# Minibinder edits against an archaeal nucleotidyltransferase

The target was a nucleotidyltransferase, or possibly one domain of it, from Thermoplasmata archaeon HGW-Thermoplasmata-1. The site comprised a largely hydrophobic helix face, the loop after it and a neighbouring strand.

Target sequence: MDTHALIKIKEFKKELEDANVDPDRVVFFGSRTTDNYRDDSDIDLLVVSKKFRGVNVLKRGVMLYKHWNLDYPVDFICLTPEEFNERKNRFSIVSEALVAGVVV

Starting binder, 80 residues: GLEILREVIAELAEEEESEVYHRLLRGFDRYVAEGGEDPVEVLLEIADETAREYPDENDPFSKEQRRALQQIMFEVKKRQ

The two are predicted to dock like this:
């Protein structure tokens, strides 16, 4: 696991909280949570917030990026609580992230 | 700024085989011509237009569109 990334992701979550993004959940998943990751691989984050209601999915990531202070590529999967709850109970990136990821 | 943002989009459009970056570049030029001055606001306008062309209210947007916008933002940040 990339423990440096995990520390920075915890700081990112706190910054989102301080900026009133109101994240219900941040899940660190993908290859950087394993023992075999490439140095150039993305950080994969699932972010759940009621503040994404009424915001198109592409704008959600753009809105978060100003809080991203790491010099790592990141892939934000941004969901409302409703979207998260729908997808966690079936085969999806959400259910895989909950099984193999780290809740921050 | 706007100059760095345009440079990044144009370079990715030349390097990648995907039409997404060419479409984003055309959107950029339009919103700047309409008076856009803030790179973040220009990106938000592009994202809003793209979402109308590719609506998906039950899944994350297509991997290609999402990754393109995030790659642009990452490259712009590296040059500042």

The binder began with helix 3 against the target's Asn56, Leu58, Lys59 and Val62, while helix 4 reached from the target's Leu58 to its loop and strand, Trp68 to Phe76. All structures were computed, and every effect described comes from a model's assessment of the interface, not from measurement.

## Helix 4 along the target's loop and strand

In the variant combining Gln65Tyr, Leu69Val and Phe74Val, predicted recognition of the target was poorer than in the best design so far, then the starting binder. On helix 4, Gln65 had rested on the target's Leu58, Leu69 had grazed it, and Phe74 had covered the target's Asp71, Tyr72 and Pro73. The variant could not be placed with confidence. Valine offers less surface and suits helices less well than the residues it replaced, but no single edit could be blamed.

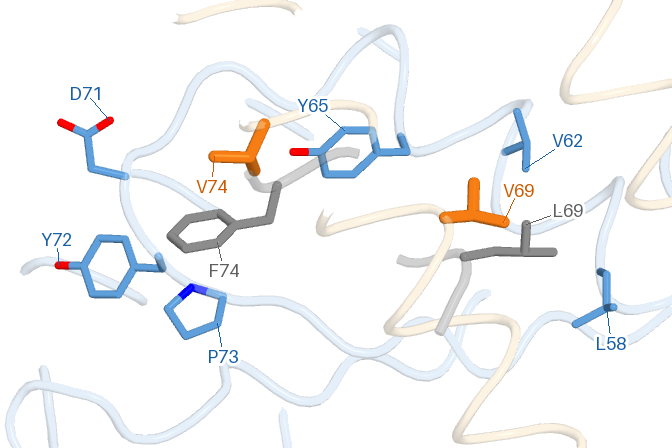
Phe74Val and Leu69Val near the target's Leu58, Tyr72 and Pro73, with old side chains gray, new ones orange and target residues blue. Throughout, dashed lines are the polar contacts of just the one model drawn; a bond that most other predictions lack is treated as absent in the text.

With Phe74His introduced alone, the modelled affinity of the binder fell, and its position on the target became uncertain. Histidine keeps a flat ring but is smaller and more polar, so the target's Tyr72 and Pro73 probably preferred the broad hydrophobic face of phenylalanine.

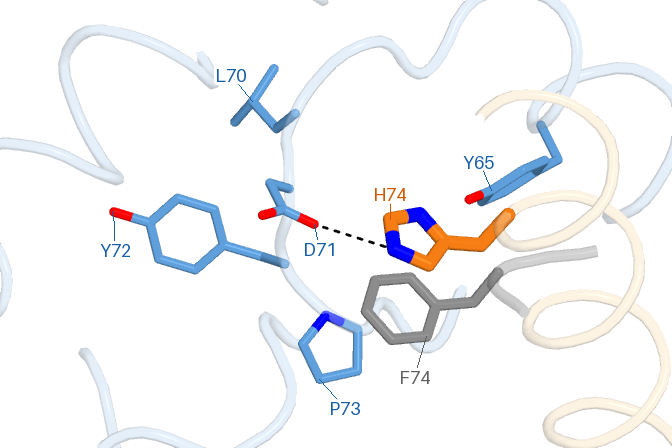
Phe74His beside the target's Asp71, Tyr72 and Pro73.

Arg67Asp, compared with the best design so far, was predicted to reduce affinity. Arg67 on helix 4 had formed salt bridges with the target's Asp42 and Asp75, and no reliable pose emerged after the edit. A carboxylate facing those acids would likely turn attraction into repulsion.

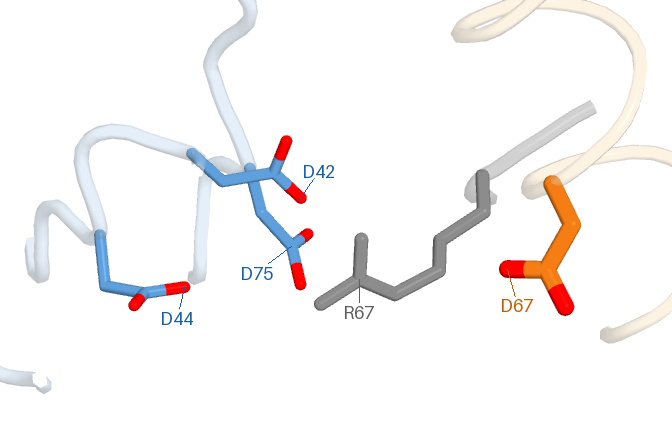
Arg67Asp with the target's Asp42, Asp44 and Asp75.

Introducing His22Arg, Gly27Leu and Arg66Lys together gave an improvement in predicted binding, and all three were carried forward. Positions 22 and 27, on helix 2, had no consistent target contact before or after. On helix 4, Lys66 kept arginine's packing on the target's Leu58 and salt bridge to Asp75, and added a hydrogen bond to the backbone of Phe76.

Meanwhile, the binder's Gln70 moved its hydrogen bond from the target's Phe76 backbone to that of Val74. The binder's Gln65 left the target's Leu58, and its Arg67 lost the bridge to Asp75. Lysine may have fitted the strand better, or leucine in place of glycine may have steadied helix 2; the effects were not separated.

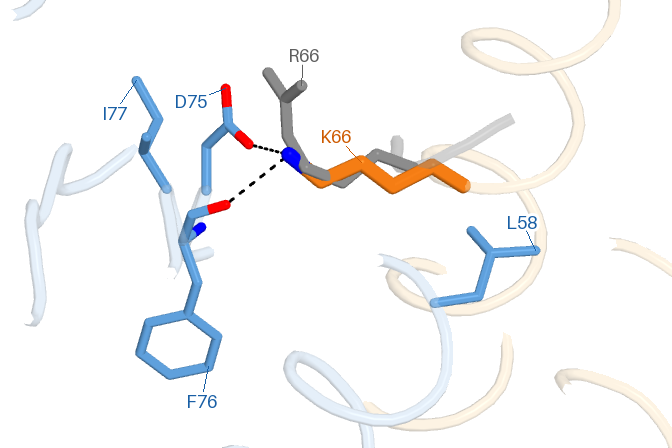
Arg66Lys against the target's Leu58, Asp75 and Phe76.

## The middle of helix 3 and the end of helix 4

Ala47Gln was predicted to make the binder far inferior to the best design so far. Ala47 on helix 3 had nestled against the target's Leu58 and Lys59, whereas the glutamine variant had no dependable placement. The helices probably approached too closely here to admit a longer side chain.

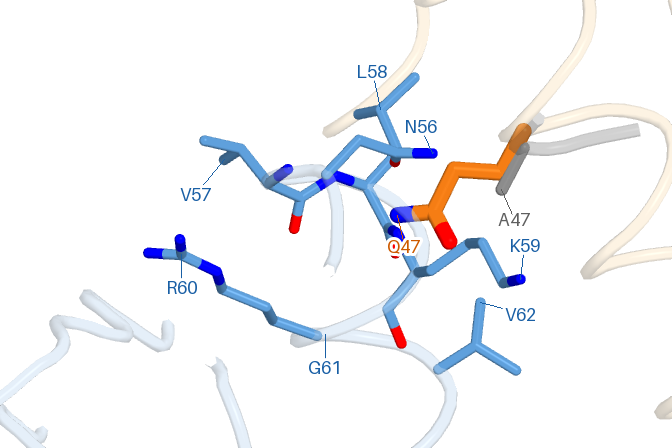
Ala47Gln laid onto the earlier design's pose, near the target's Leu58, Lys59 and Val62.

The computed effect of Asp48Asn on affinity was strongly detrimental. Asp48 on helix 3 had hydrogen-bonded to the target's Asn56 and lain against Lys59; with asparagine, the complex was no longer confidently modelled. Since the two side chains are nearly the same size, the negative charge beside the target's lysine was probably what mattered.

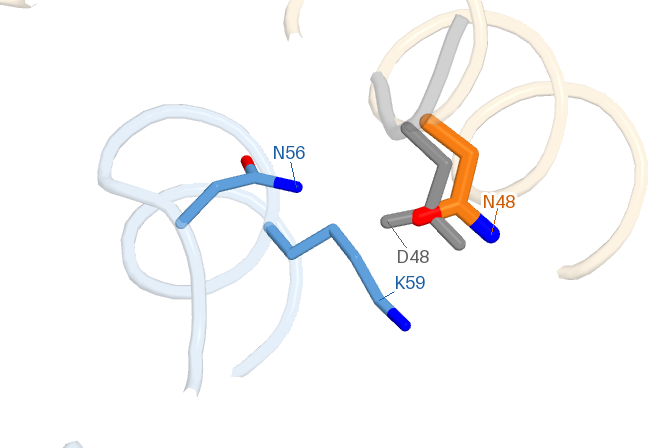
Asp48Asn beside the target's Asn56 and Lys59.

In the Phe74Lys variant, predicted recognition was much poorer than in the best design so far. Packing on the target's Tyr72 and Pro73 gave way to an uncertain pose. Like histidine and valine, lysine lacks a large nonpolar ring, which this patch appeared to favor.

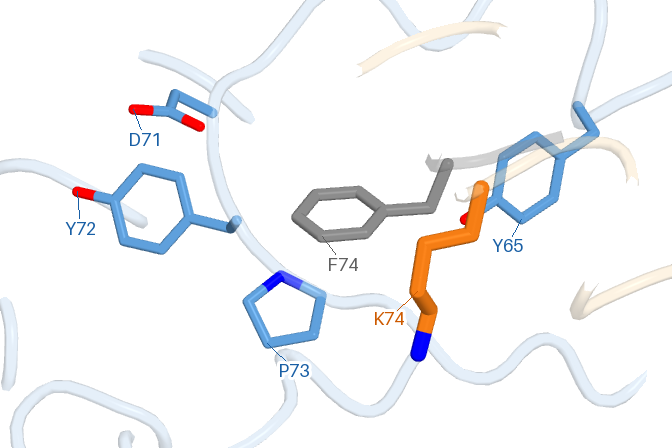
Phe74Lys near the target's Tyr72 and Pro73.

With Ala51Asp, Glu57Lys and Lys77Tyr introduced, modelled affinity fell sharply. The binder's Ala51 on helix 3 had touched the target's Asn56, and its loop residue Glu57 had touched the target's Val57. Lys77 on helix 4 had packed on the target's Tyr65 and Trp68 and hydrogen-bonded to the Trp68 backbone. No trustworthy pose remained. Crowding at 51, charge reversal at 57 or loss of the amine at 77 could each have contributed.

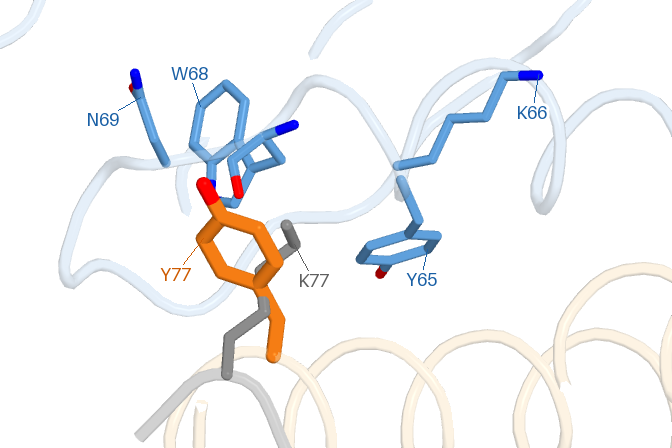
Lys77Tyr near the target's Tyr65, Lys66 and Trp68.

## Helix 3 across the target's helix face

Leu44Met was predicted to enhance affinity over the best design so far and was retained. Leucine on helix 3 had packed against the target's Lys59 and Val62, and methionine reached Met63 as well. Its longer, flexible chain presumably covered more of this hydrophobic face, enough to offset the loss of the hydrogen bond from the binder's Gln70 to the target's Val74 backbone.

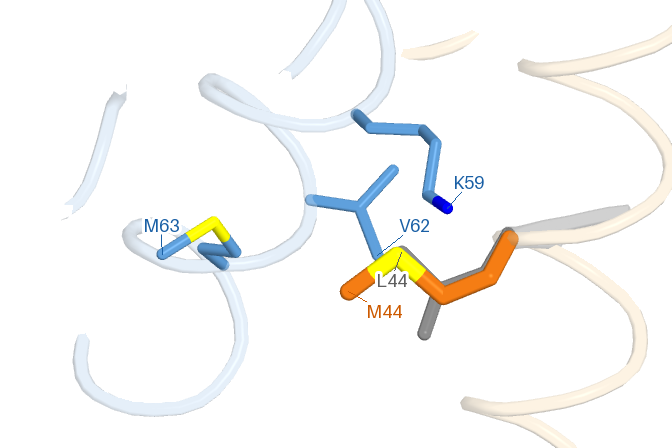
Leu44Met against the target's Lys59, Val62 and Met63.

Combining Glu37Lys, Met44Gln and Leu69Ile brought a steep decline in predicted binding. Loop position 37 made no lasting target contact with either side chain, and Ile69 on helix 4 touched the target's Leu58 as leucine had. Gln44 still met the target's Lys59 and Val62 but lost Met63. A polar amide on that greasy surface was a plausible cause, though it was not tested alone.

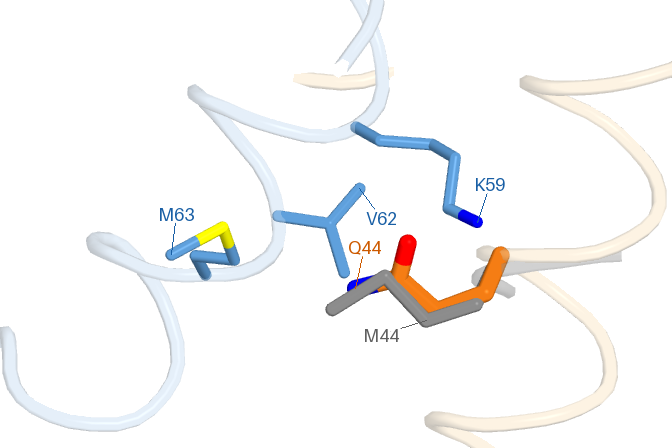
Met44Gln with the target's Lys59, Val62 and Met63.

Asp48Glu left the binder inferior, by prediction, to the best design so far. Glutamate kept the hydrogen bond to the target's Asn56, along with the packing and the salt bridge that aspartate by then made with Lys59. The binder's Gln70 even regained its bond to the target's Val74 backbone. The contacts therefore did not explain the decline, though a longer, more mobile side chain may cost more to hold in place.

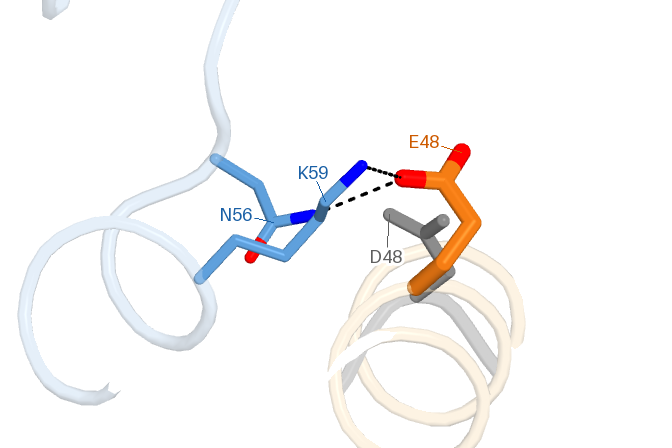
Asp48Glu beside the target's Asn56 and Lys59.

The expected effect of Ala47Asn on affinity was severely detrimental. Alanine's fit against the target's Leu58 and Lys59 was replaced by an unresolved binding position. Asparagine is shorter than glutamine, but was apparently still too bulky or too polar for this spot.

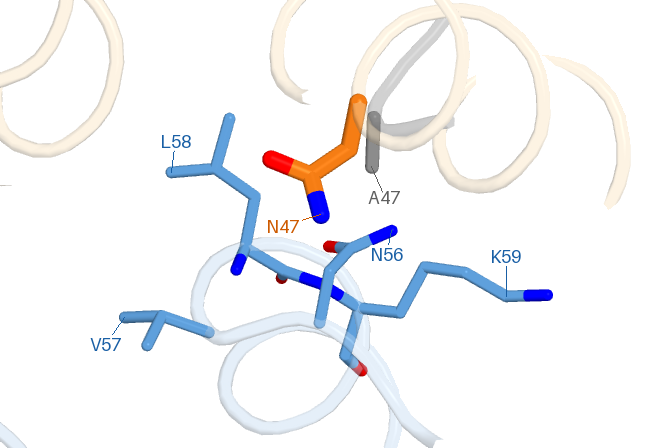
Ala47Asn laid onto the earlier design's pose, near the target's Leu58 and Lys59.

In the variant carrying Leu43Glu, Asp48Tyr and Ala51Arg, computed recognition was far poorer than in the best design so far. These helix 3 positions had contacted the target's Val62, Asn56 and Lys59, and the variant could not be reliably positioned. It put an acid against the target's valine, removed the partner of its lysine and added bulk beside its asparagine, any of which might have hurt.

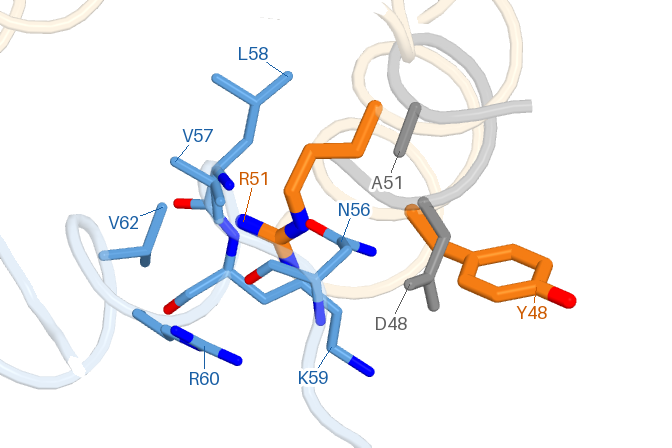
Asp48Tyr and Ala51Arg laid onto the earlier design's pose, near the target's Asn56 and Lys59.

## The ends of helix 4 and the surface around the target's Leu58

With Lys77Asp introduced, predicted affinity dropped steeply. The binder's Lys77 had been donating hydrogen bonds to the backbone of the target's Lys66 and Trp68, and the variant lacked a confident placement. Aspartate is short and cannot donate to backbone carbonyls, so it probably left this end of helix 4 untethered.

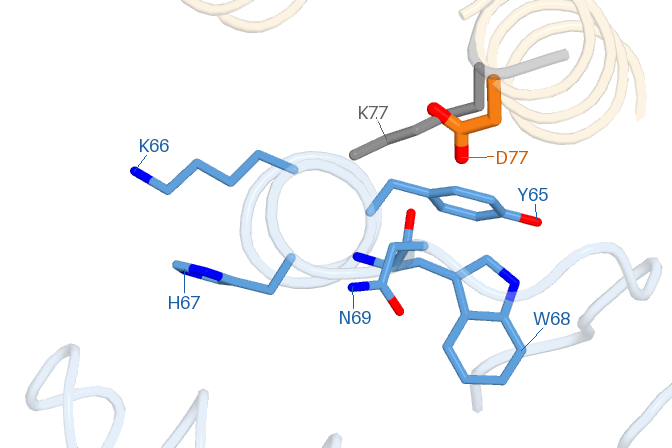
Lys77Asp near the target's Lys66 and Trp68.

Ser62Val was predicted to enhance affinity greatly, and the variant became the best design so far. Serine, early in helix 4, had made no stable target contact, whereas valine packed on the target's Leu58. The binder's Gln65 returned to that leucine as its Lys66 and Leu69 left it. Leu69 now lay on the target's Val62 and Tyr65, and the binder's Met73 lost contact with the target's Val62. A nonpolar group beside Leu58 seemed both to bury it further and to reseat helix 4.

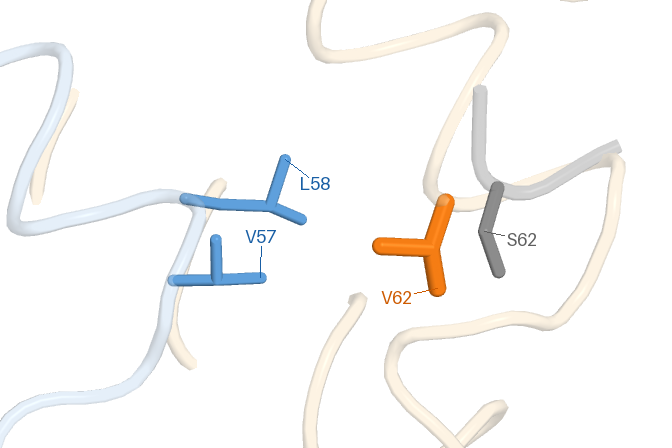
Ser62Val beside the target's Val57 and Leu58.

Introducing Leu43Phe gave no real shift in predicted binding, and leucine was kept. Both side chains packed from helix 3 onto the target's Val62. The ring found no additional partner, suggesting that the position tolerated extra hydrophobic bulk without profiting from it.

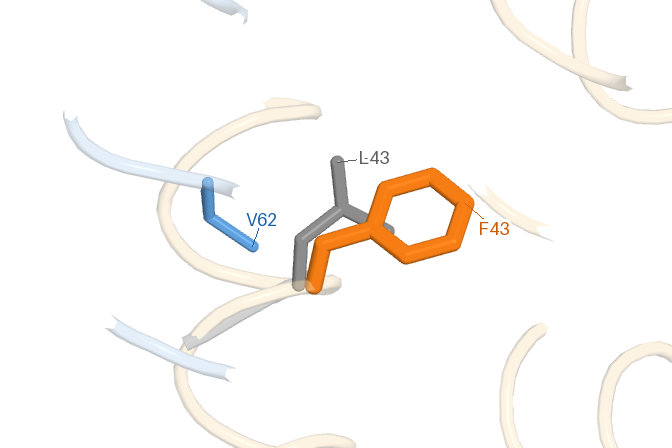
Leu43Phe against the target's Val62.

Ala47Lys was predicted to leave the binder far inferior to the best design so far. Where alanine had fitted against the target's Leu58 and Lys59, lysine yielded no convincing pose. Repulsion from Lys59 was possible, but neutral glutamine and asparagine had also fared badly, making lack of room the simplest shared explanation.

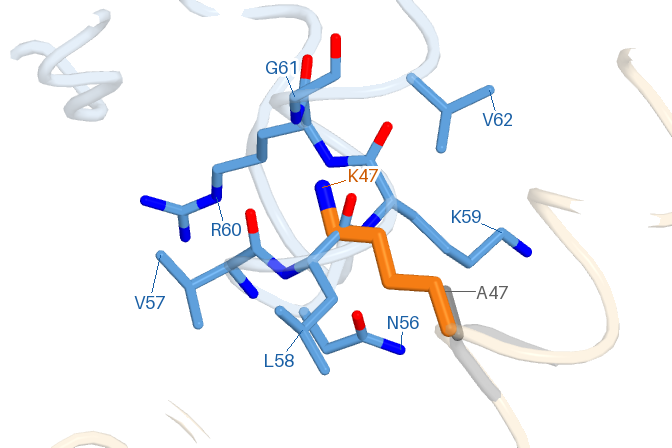
Ala47Lys laid onto the earlier design's pose, near the target's Leu58, Lys59 and Val62.

## The resulting interface

The best design overall carried His22Arg, Gly27Leu, Leu44Met, Ser62Val and Arg66Lys. Its interface was modelled with confidence, and it was predicted to bind far better than the starting binder.

Final binder: GLEILREVIAELAEEEESEVYRRLLRLFDRYVAEGGEDPVEVLMEIADETAREYPDENDPFVKEQKRALQQIMFEVKKRQ

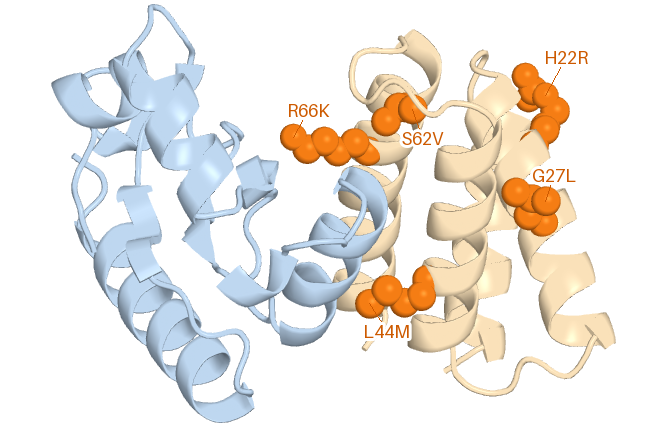
The whole final complex, with the target pale blue, the binder pale orange and side chains that differ from the start as orange spheres.

The predictions favored nonpolar cover for the target's helix face: binder Val62 on Leu58, Met44 across Lys59, Val62 and Met63, and leucine or phenylalanine at 43. They favored a small alanine at binder position 47, a short acid at 48 for the target's Asn56 and Lys59, and phenylalanine at 74 over its Tyr72 and Pro73.

Along the target's strand, the final model used binder Lys66 and Gln70 to engage Asp75 and the backbone, while binder Glu57 paired with the target's Arg87. Neither Gln70 nor the residues at 57 and 66 had been edited alone, so their individual worth remained uncertain. Lysine was favored over aspartate at binder position 77, although it was not among the final model's contacts.

The changes to avoid, by these predictions, were larger polar side chains at 47, neutralizing or lengthening the acid at 48, polar replacements at 74, and aspartate at 67 or 77.